Client: The target is the ribonuclease VapC: MIVLDTSALLDFLIGRPQKPRLLSRIAEDADLHAPHLIDVEALHALGRLVRTGVVSPERAAEARADAGSLTITRYPLGAMADRVWALRDNLSAYGASFVALAEALAAPLVTCDRRLARVSRHYVDVEAF

The starting binder is this nanobody: QVQLQESGGGLVQPGGSLRLSCIASGRTDGIFIMGWFRQVPGKERTFVSGIRLYNDYTYYVNSVKGRFTISRDRAKNTVYLQMNSLKPEDTAVYYCAAFILRGGRIYWGQGTQVTVSS

A model of the two together, with the target as the first chain:
């Protein structure tokens, strides 16, 4: 059981930059969990990657289809809202949503975001890639 | 269900070459990445190289970059690992792996021994 954040989802699906340890980690534990927020963040980040020319529109469409095929248990924000609010001095609401879920599930947070990883280690087990 | 069958392992001198093959059969249309892991006795299985079947994008760990080349034959559902300039540190059991995107499931071959020794 792992909580997957948006940075790890996209690095896994797009494969740039190369992250072979992330691939191995997700392959070892297929029980993926995330807030529903991950879907909105993934669309926003993919849109930016297309606009800046980092990812082609075709690759982005493929990544969206791949994300739909990947089984992730999703959680509503309301279950975590009080904890997200409590974390507001140290984490954005976006980052806090992933941390709060990881706390609630007693599961590690898997991320490729170094700043999120650094702060989140104070609250949960973090596996940074 | 995916079945993987490796071949091509063996004994080779330092500096030598081997070519590993892995044939996938069964429900192969969902495979996202195929690749190779290796395991030394008493240690964890570690990633070596992979190929994303969708666009042939390749992955290598740093210790094999420039020496190993992963490729595939689309028509045969076969992935190859060309291993050149082999070192004693490359001695391991090499496992073929197929990651199925749906359900996040990985399938393993039985492994093939690679031994690099004078």
């Amino acid at each position: 059981m792992i909580v997957l954040d948006t940075s790890a989802l996209l690095d896994f699906l797009i494969g740039r930059p190369q992250k072979p340890r992330l691939l191995s980690r997700i392959a070892e534990d297929a029980d993926l969990h995330a807030p529903h927020l991950i879907d909105v963040e993934a669309l926003h980040a993919l849109g930016r990657l297309v606009r800046t020319g980092v990812v082609s529109p075709e690759r982005a469409a493929e990544a969206r289809a791949d994300a739909g095929s990947l089984t992730i248990t999703r959680y509503p924000l309301g279950a975590m809202a009080d904890r997200v609010w409590a974390l507001r001095d140290n984490l954005s609401a976006y980052g806090a949503s992933f941390v709060a879920l990881a706390e609630a599930l007693a599961a590690p947070l898997v991320t490729c975001d170094r700043r999120l990883a650094r702060v989140s280690r104070h609250y949960v087990d973090v596996e940074a890639f | 269900q995916v079945q993987l069958q490796e071949s091509g392992g063996g004994l080779v001198q330092p500096g030598g070459s081997l070519r590993l093959s892995c044939i996938a059969s069964g429900r192969t249309d969902g495979i996202f990445i195929m690749g190779w892991f290796r395991q030394v006795p008493g240690k964890e299985r570690t990633f070596v190289s992979g190929i994303r079947l969708y666009n042939d994008y390749t992955y290598y760990v740093n210790s094999v970059k420039g020496r190993f080349t992963i490729s595939r034959d689309r028509a045969k559902n076969t992935v190859y690992l060309q291993m050149n300039s082999l070192k004693p540190e490359d001695t391991a059991v090499y496992y073929c792996a197929a990651f199925i995107l749906r359900g996040g499931r990985i399938y393993w071959g039985q492994g093939t021994q690679v031994t690099v020794s004078s």

What is the site like?

Consultant: It is mostly helical. The target offers hydrophobic residues such as F12, L23, A27 and L70, a loop carrying R16 and Q18, and a charged stretch with R59, E62 and D66. Numbering is sequential along each chain and follows no antibody scheme. All structures and outcomes here are computed predictions, with no binding measurements behind them.

Client: What does T to H at position 58, in the binder's CDR2, do?

Consultant: It is predicted to leave binding about the same. Neither the starting design nor this mutant is placed reliably on the target, so there are no contacts to compare. T58 stays.

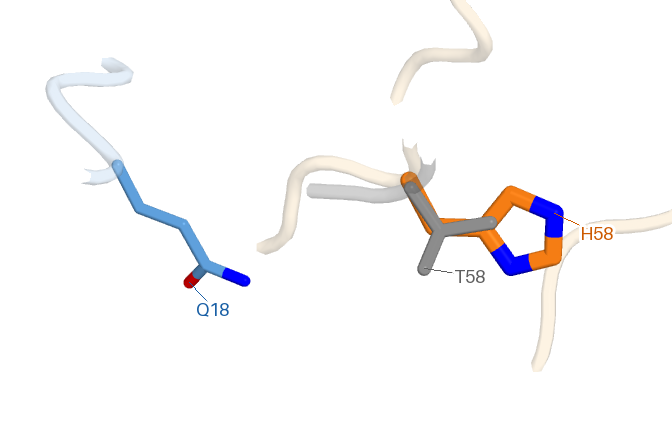
T to H at position 58 is shown with target Q18, with the old side chain gray, the new one orange and the target blue. The close-ups each come from a single predicted structure, whose polar contacts are dashed; the text goes by what most predictions agree on, which may be fewer bonds.

Client: How about F to G at position 99 with G to A at position 104, in CDR3?

Consultant: This mutant is predicted to bind worse. It loses an aromatic ring at one position and gains a methyl at the other, but its placement is uncertain and neither mutation can be singled out.

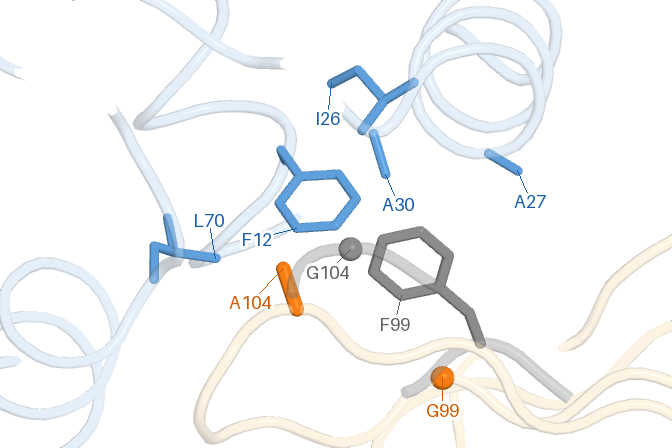
F to G at position 99 and G to A at position 104 are shown with target F12, A27, A30 and L70.

Client: And R to Y at position 52, in CDR2?

Consultant: That is computed to be unfavorable. A flexible, positive side chain becomes a neutral ring, but no dependable model of the complex explains the loss.

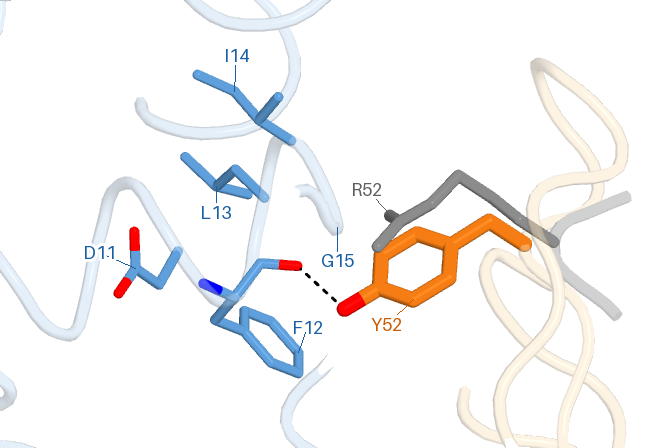
R to Y at position 52 is shown with target D11 through G15.

Client: What about Y to R at position 54 with N to R at position 55, also in CDR2?

Consultant: The pair is predicted to boost binding greatly and becomes the parent sequence, the one further mutations build on. The previously unplaced nanobody now has a defined position. Its R54 packs against target E62 and forms a salt bridge with D66. Its R55 forms a salt bridge with target E62 and lies against R59, despite their like charges. Pairing with the acidic residues plausibly outweighs that repulsion.

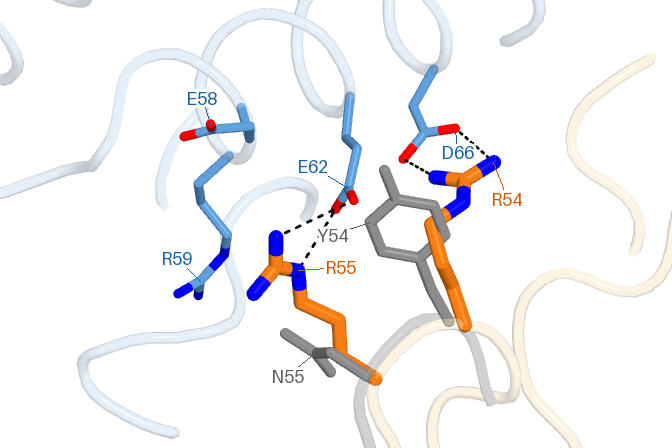
Y to R at position 54 and N to R at position 55 are shown with target E58, R59, E62 and D66.

Client: From there, what does R to G at position 54 do?

Consultant: It is predicted to diminish binding sharply. Glycine keeps neither the packing against target E62 nor the salt bridge to D66, which suggests that this arginine matters in its own right.

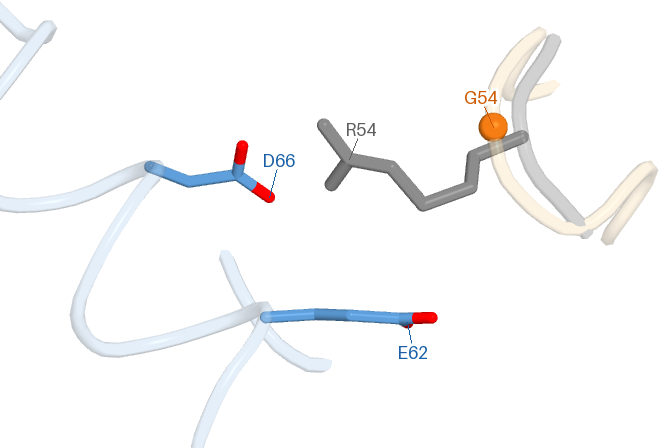
R to G at position 54 is shown with target E62 and D66.

Client: And F to L at position 99?

Consultant: The mutant is predicted to bind far more weakly. Binder F99 rests against target F12, A27 and L70. Leucine loses L70, although binder L101 gains contact with target F12. The larger, flat ring probably fills this hydrophobic patch better.

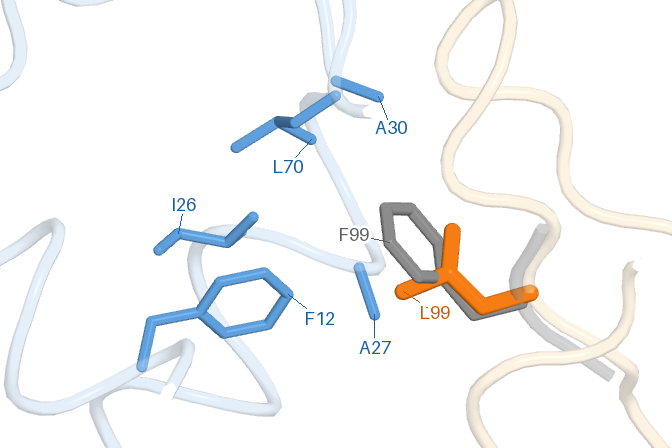
F to L at position 99 is shown with target F12, A27 and L70.

Client: What happens with L to K at position 101, in CDR3?

Consultant: It is computed to be strongly unfavorable. Binder L101 packs against target D66, S69 and L70, and its backbone hydrogen-bonds to that of T71. With lysine, the binding arrangement becomes uncertain. A charge seems poorly suited here, even with an acidic residue nearby.

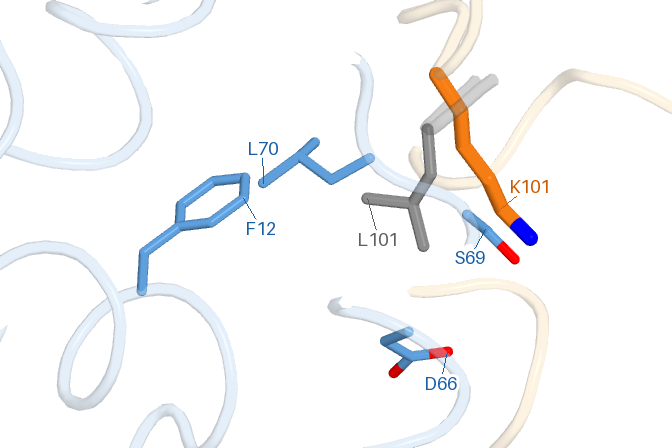
L to K at position 101 is shown with target F12, D66, S69 and L70.

Client: How does R to G at position 55 fare?

Consultant: It is predicted to bind worse, though the loss is smaller than with glycine at position 54. The like-charge encounter with target R59 disappears, but so do the packing against it and the salt bridge to E62. On balance, arginine appears useful.

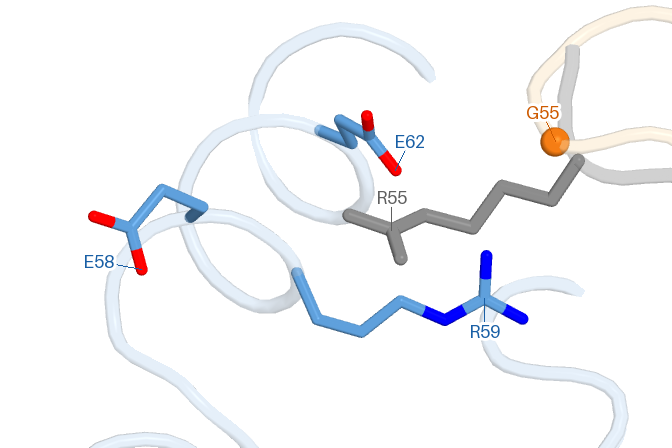
R to G at position 55 is shown with target E58, R59 and E62.

Client: What about G to I at position 104?

Consultant: That is predicted to diminish binding greatly. Binder G104 only grazes target A30 and T71, while isoleucine packs against I26, A30, L32 and L70. Elsewhere, binder R55, Y59 and F99 gain packing with target E62, G15 and L23, respectively, but binder F37, F47 and Y59 lose it with target E28, S24 and L23. The bulky branch may shift the whole nanobody, so extra local contact need not help.

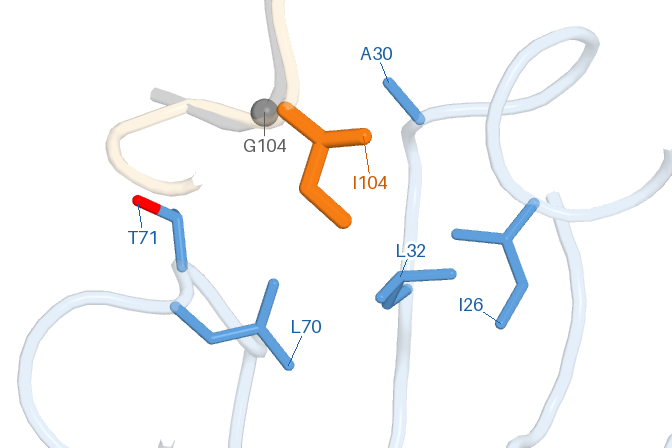
G to I at position 104 is shown with target I26, A30, L32, L70 and T71.

Client: And R to I at position 54 with G to K at position 104?

Consultant: This mutant is predicted to bind far worse, and it has no reliable placement. Isoleucine cannot keep the salt bridge to target D66, and lysine may crowd the space by target A30. Their separate effects are unknown.

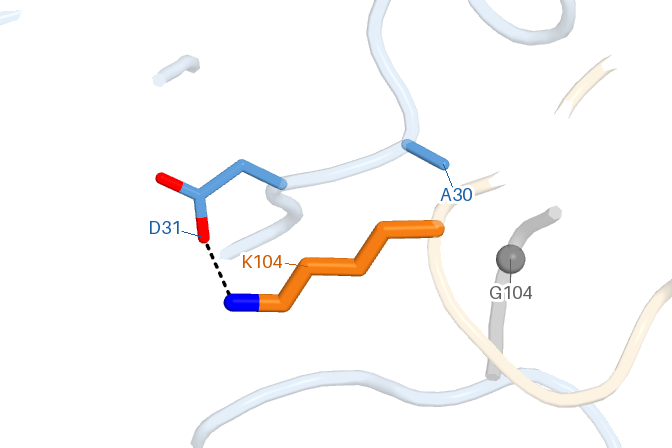
G to K at position 104 is shown with target A30 and D31.

Client: What does L to Y at position 101 do?

Consultant: It is predicted to bind much more weakly. Leucine's fit against target D66, S69 and L70 gives way to an uncertain complex. Since lysine also loses, the position seems to prefer a moderately sized, nonpolar side chain.

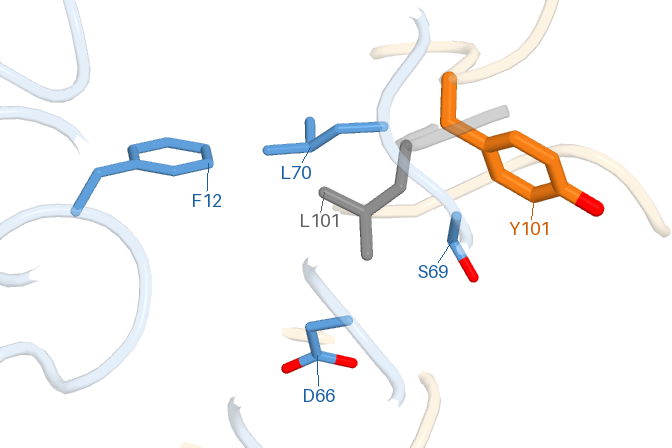
L to Y at position 101 is shown with target F12, D66, S69 and L70.

Client: How about Y to W at position 57 with Y to R at position 59, in CDR2?

Consultant: Together they are computed to be very unfavorable. In the parent sequence, Y57 packs against target R16 and R59 and hydrogen-bonds to the latter, while binder Y59 lies against target Q18, P20 and L23. The mutant has no trustworthy placement, and this pair alone cannot tell us which mutation is responsible.

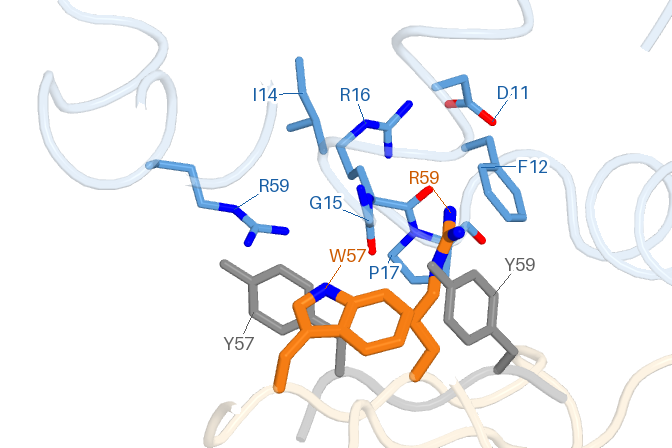
Y to W at position 57 and Y to R at position 59 are shown with target G15, R16 and R59.

Client: And Y to R at position 59 alone?

Consultant: That is also predicted to bind far worse, and it is enough to unsettle the modelled complex. The tyrosine ring likely suits target P20 and L23 better than a charged chain does. Tryptophan's own effect at binder position 57 remains open.

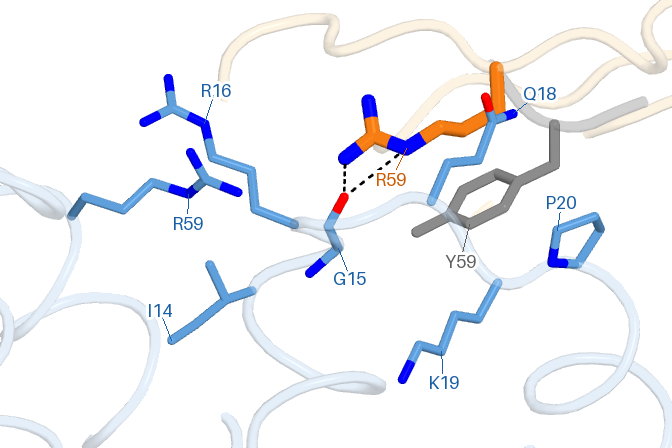
Y to R at position 59 is shown with target Q18, K19 and P20.

Client: What about G to S at position 104?

Consultant: This mutant is predicted to bind more tightly and becomes the parent sequence. Where glycine made only glancing contact, serine packs against target A30 and hydrogen-bonds to the backbone of T71. Unlike isoleucine, it seems small enough to fit without disturbing the rest.

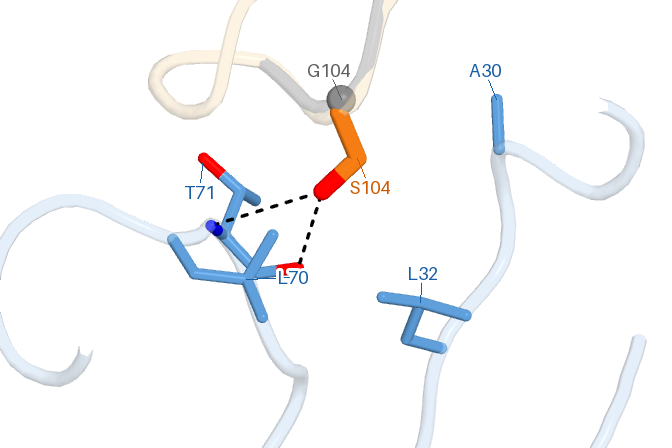
G to S at position 104 is shown with target A30, L32, L70 and T71.

Client: And I to V at position 33, in CDR1?

Consultant: It is predicted to boost binding and joins the parent sequence. Both side chains contact target L23, so local contacts do not explain the gain. Binder Y57 recovers the hydrogen bond to target R59 seen earlier, perhaps through a subtle adjustment around the shorter valine.

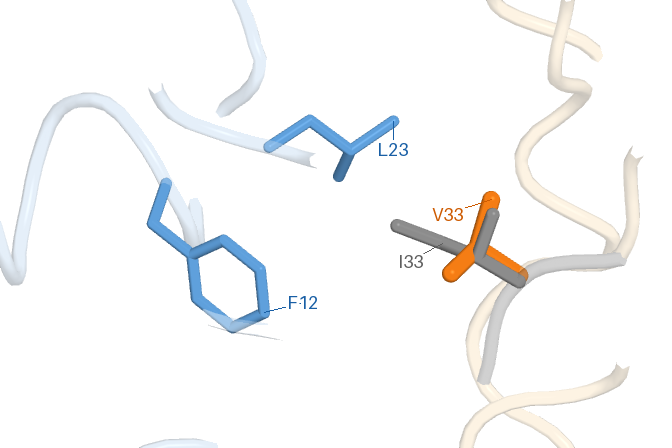
I to V at position 33 is shown with target F12 and L23.

Client: What does I to L at position 106, in CDR3, do?

Consultant: Predicted binding is essentially unchanged, so I106 stays. Leucine keeps the contact with target A27 and adds E28, with no evident benefit.

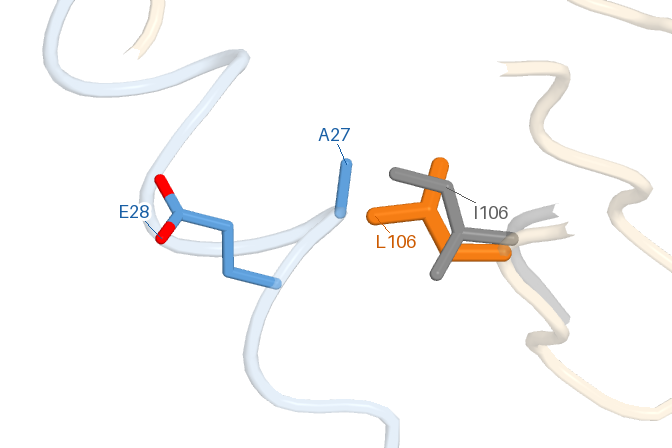
I to L at position 106 is shown with target A27 and E28.

Client: And T to L at position 58?

Consultant: It is computed to be neutral, and T58 stays. Either residue hydrogen-bonds to target Q18 through its own backbone, which may be why the side chain matters little.

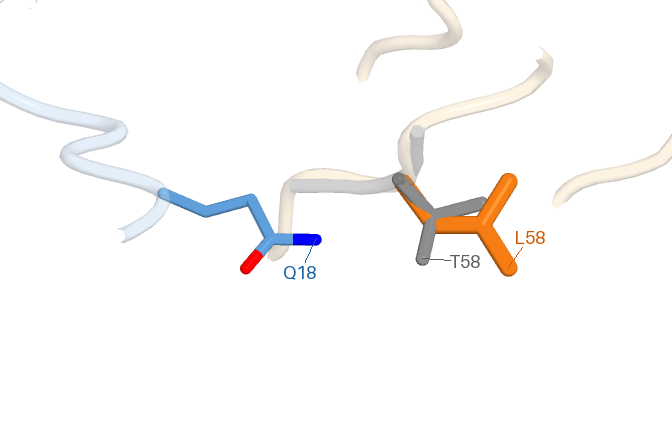
T to L at position 58 is shown with target Q18.

Client: Which design comes out best overall?

Consultant: The one combining I to V at position 33, Y to R at position 54, N to R at position 55 and G to S at position 104. It is predicted to bind far better than the start, with a confidently modelled interface. Its sequence is: QVQLQESGGGLVQPGGSLRLSCIASGRTDGIFVMGWFRQVPGKERTFVSGIRLRRDYTYYVNSVKGRFTISRDRAKNTVYLQMNSLKPEDTAVYYCAAFILRGSRIYWGQGTQVTVSS

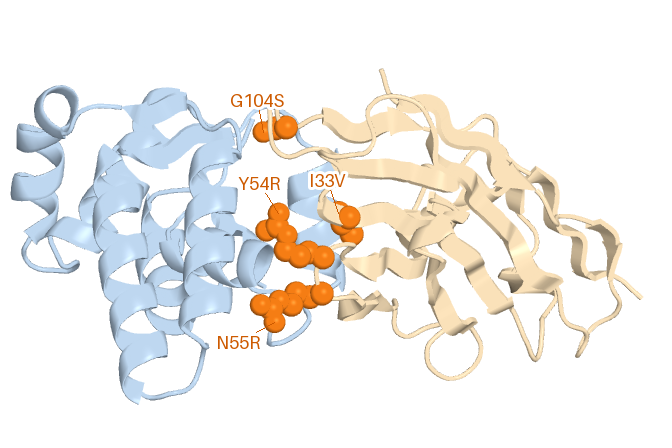
The final complex is shown with the target pale blue, the binder pale orange and the side chains that differ from the start as orange spheres.

Client: So what does this target want from a binder?

Consultant: The predictions favor arginines at binder positions 54 and 55, facing target E62 and D66. They also favor well-fitted hydrophobic packing: binder F99 against target F12, A27 and L70, binder L101 beside target L70, and binder Y59 over target P20 and L23. Binder position 104 does best with a small hydrogen-bonding serine, and position 33 prefers valine to isoleucine. Binder R52, which hydrogen-bonds to the backbone of target F12 and L13 in the final model, looks worth keeping, while positions 58 and 106 tolerate the mutations tried.

On the binder, the predictions argue against removing the arginines at 54 and 55, shrinking F99, giving position 59 a positive charge, putting lysine or tyrosine at 101, and placing a bulky side chain at 104.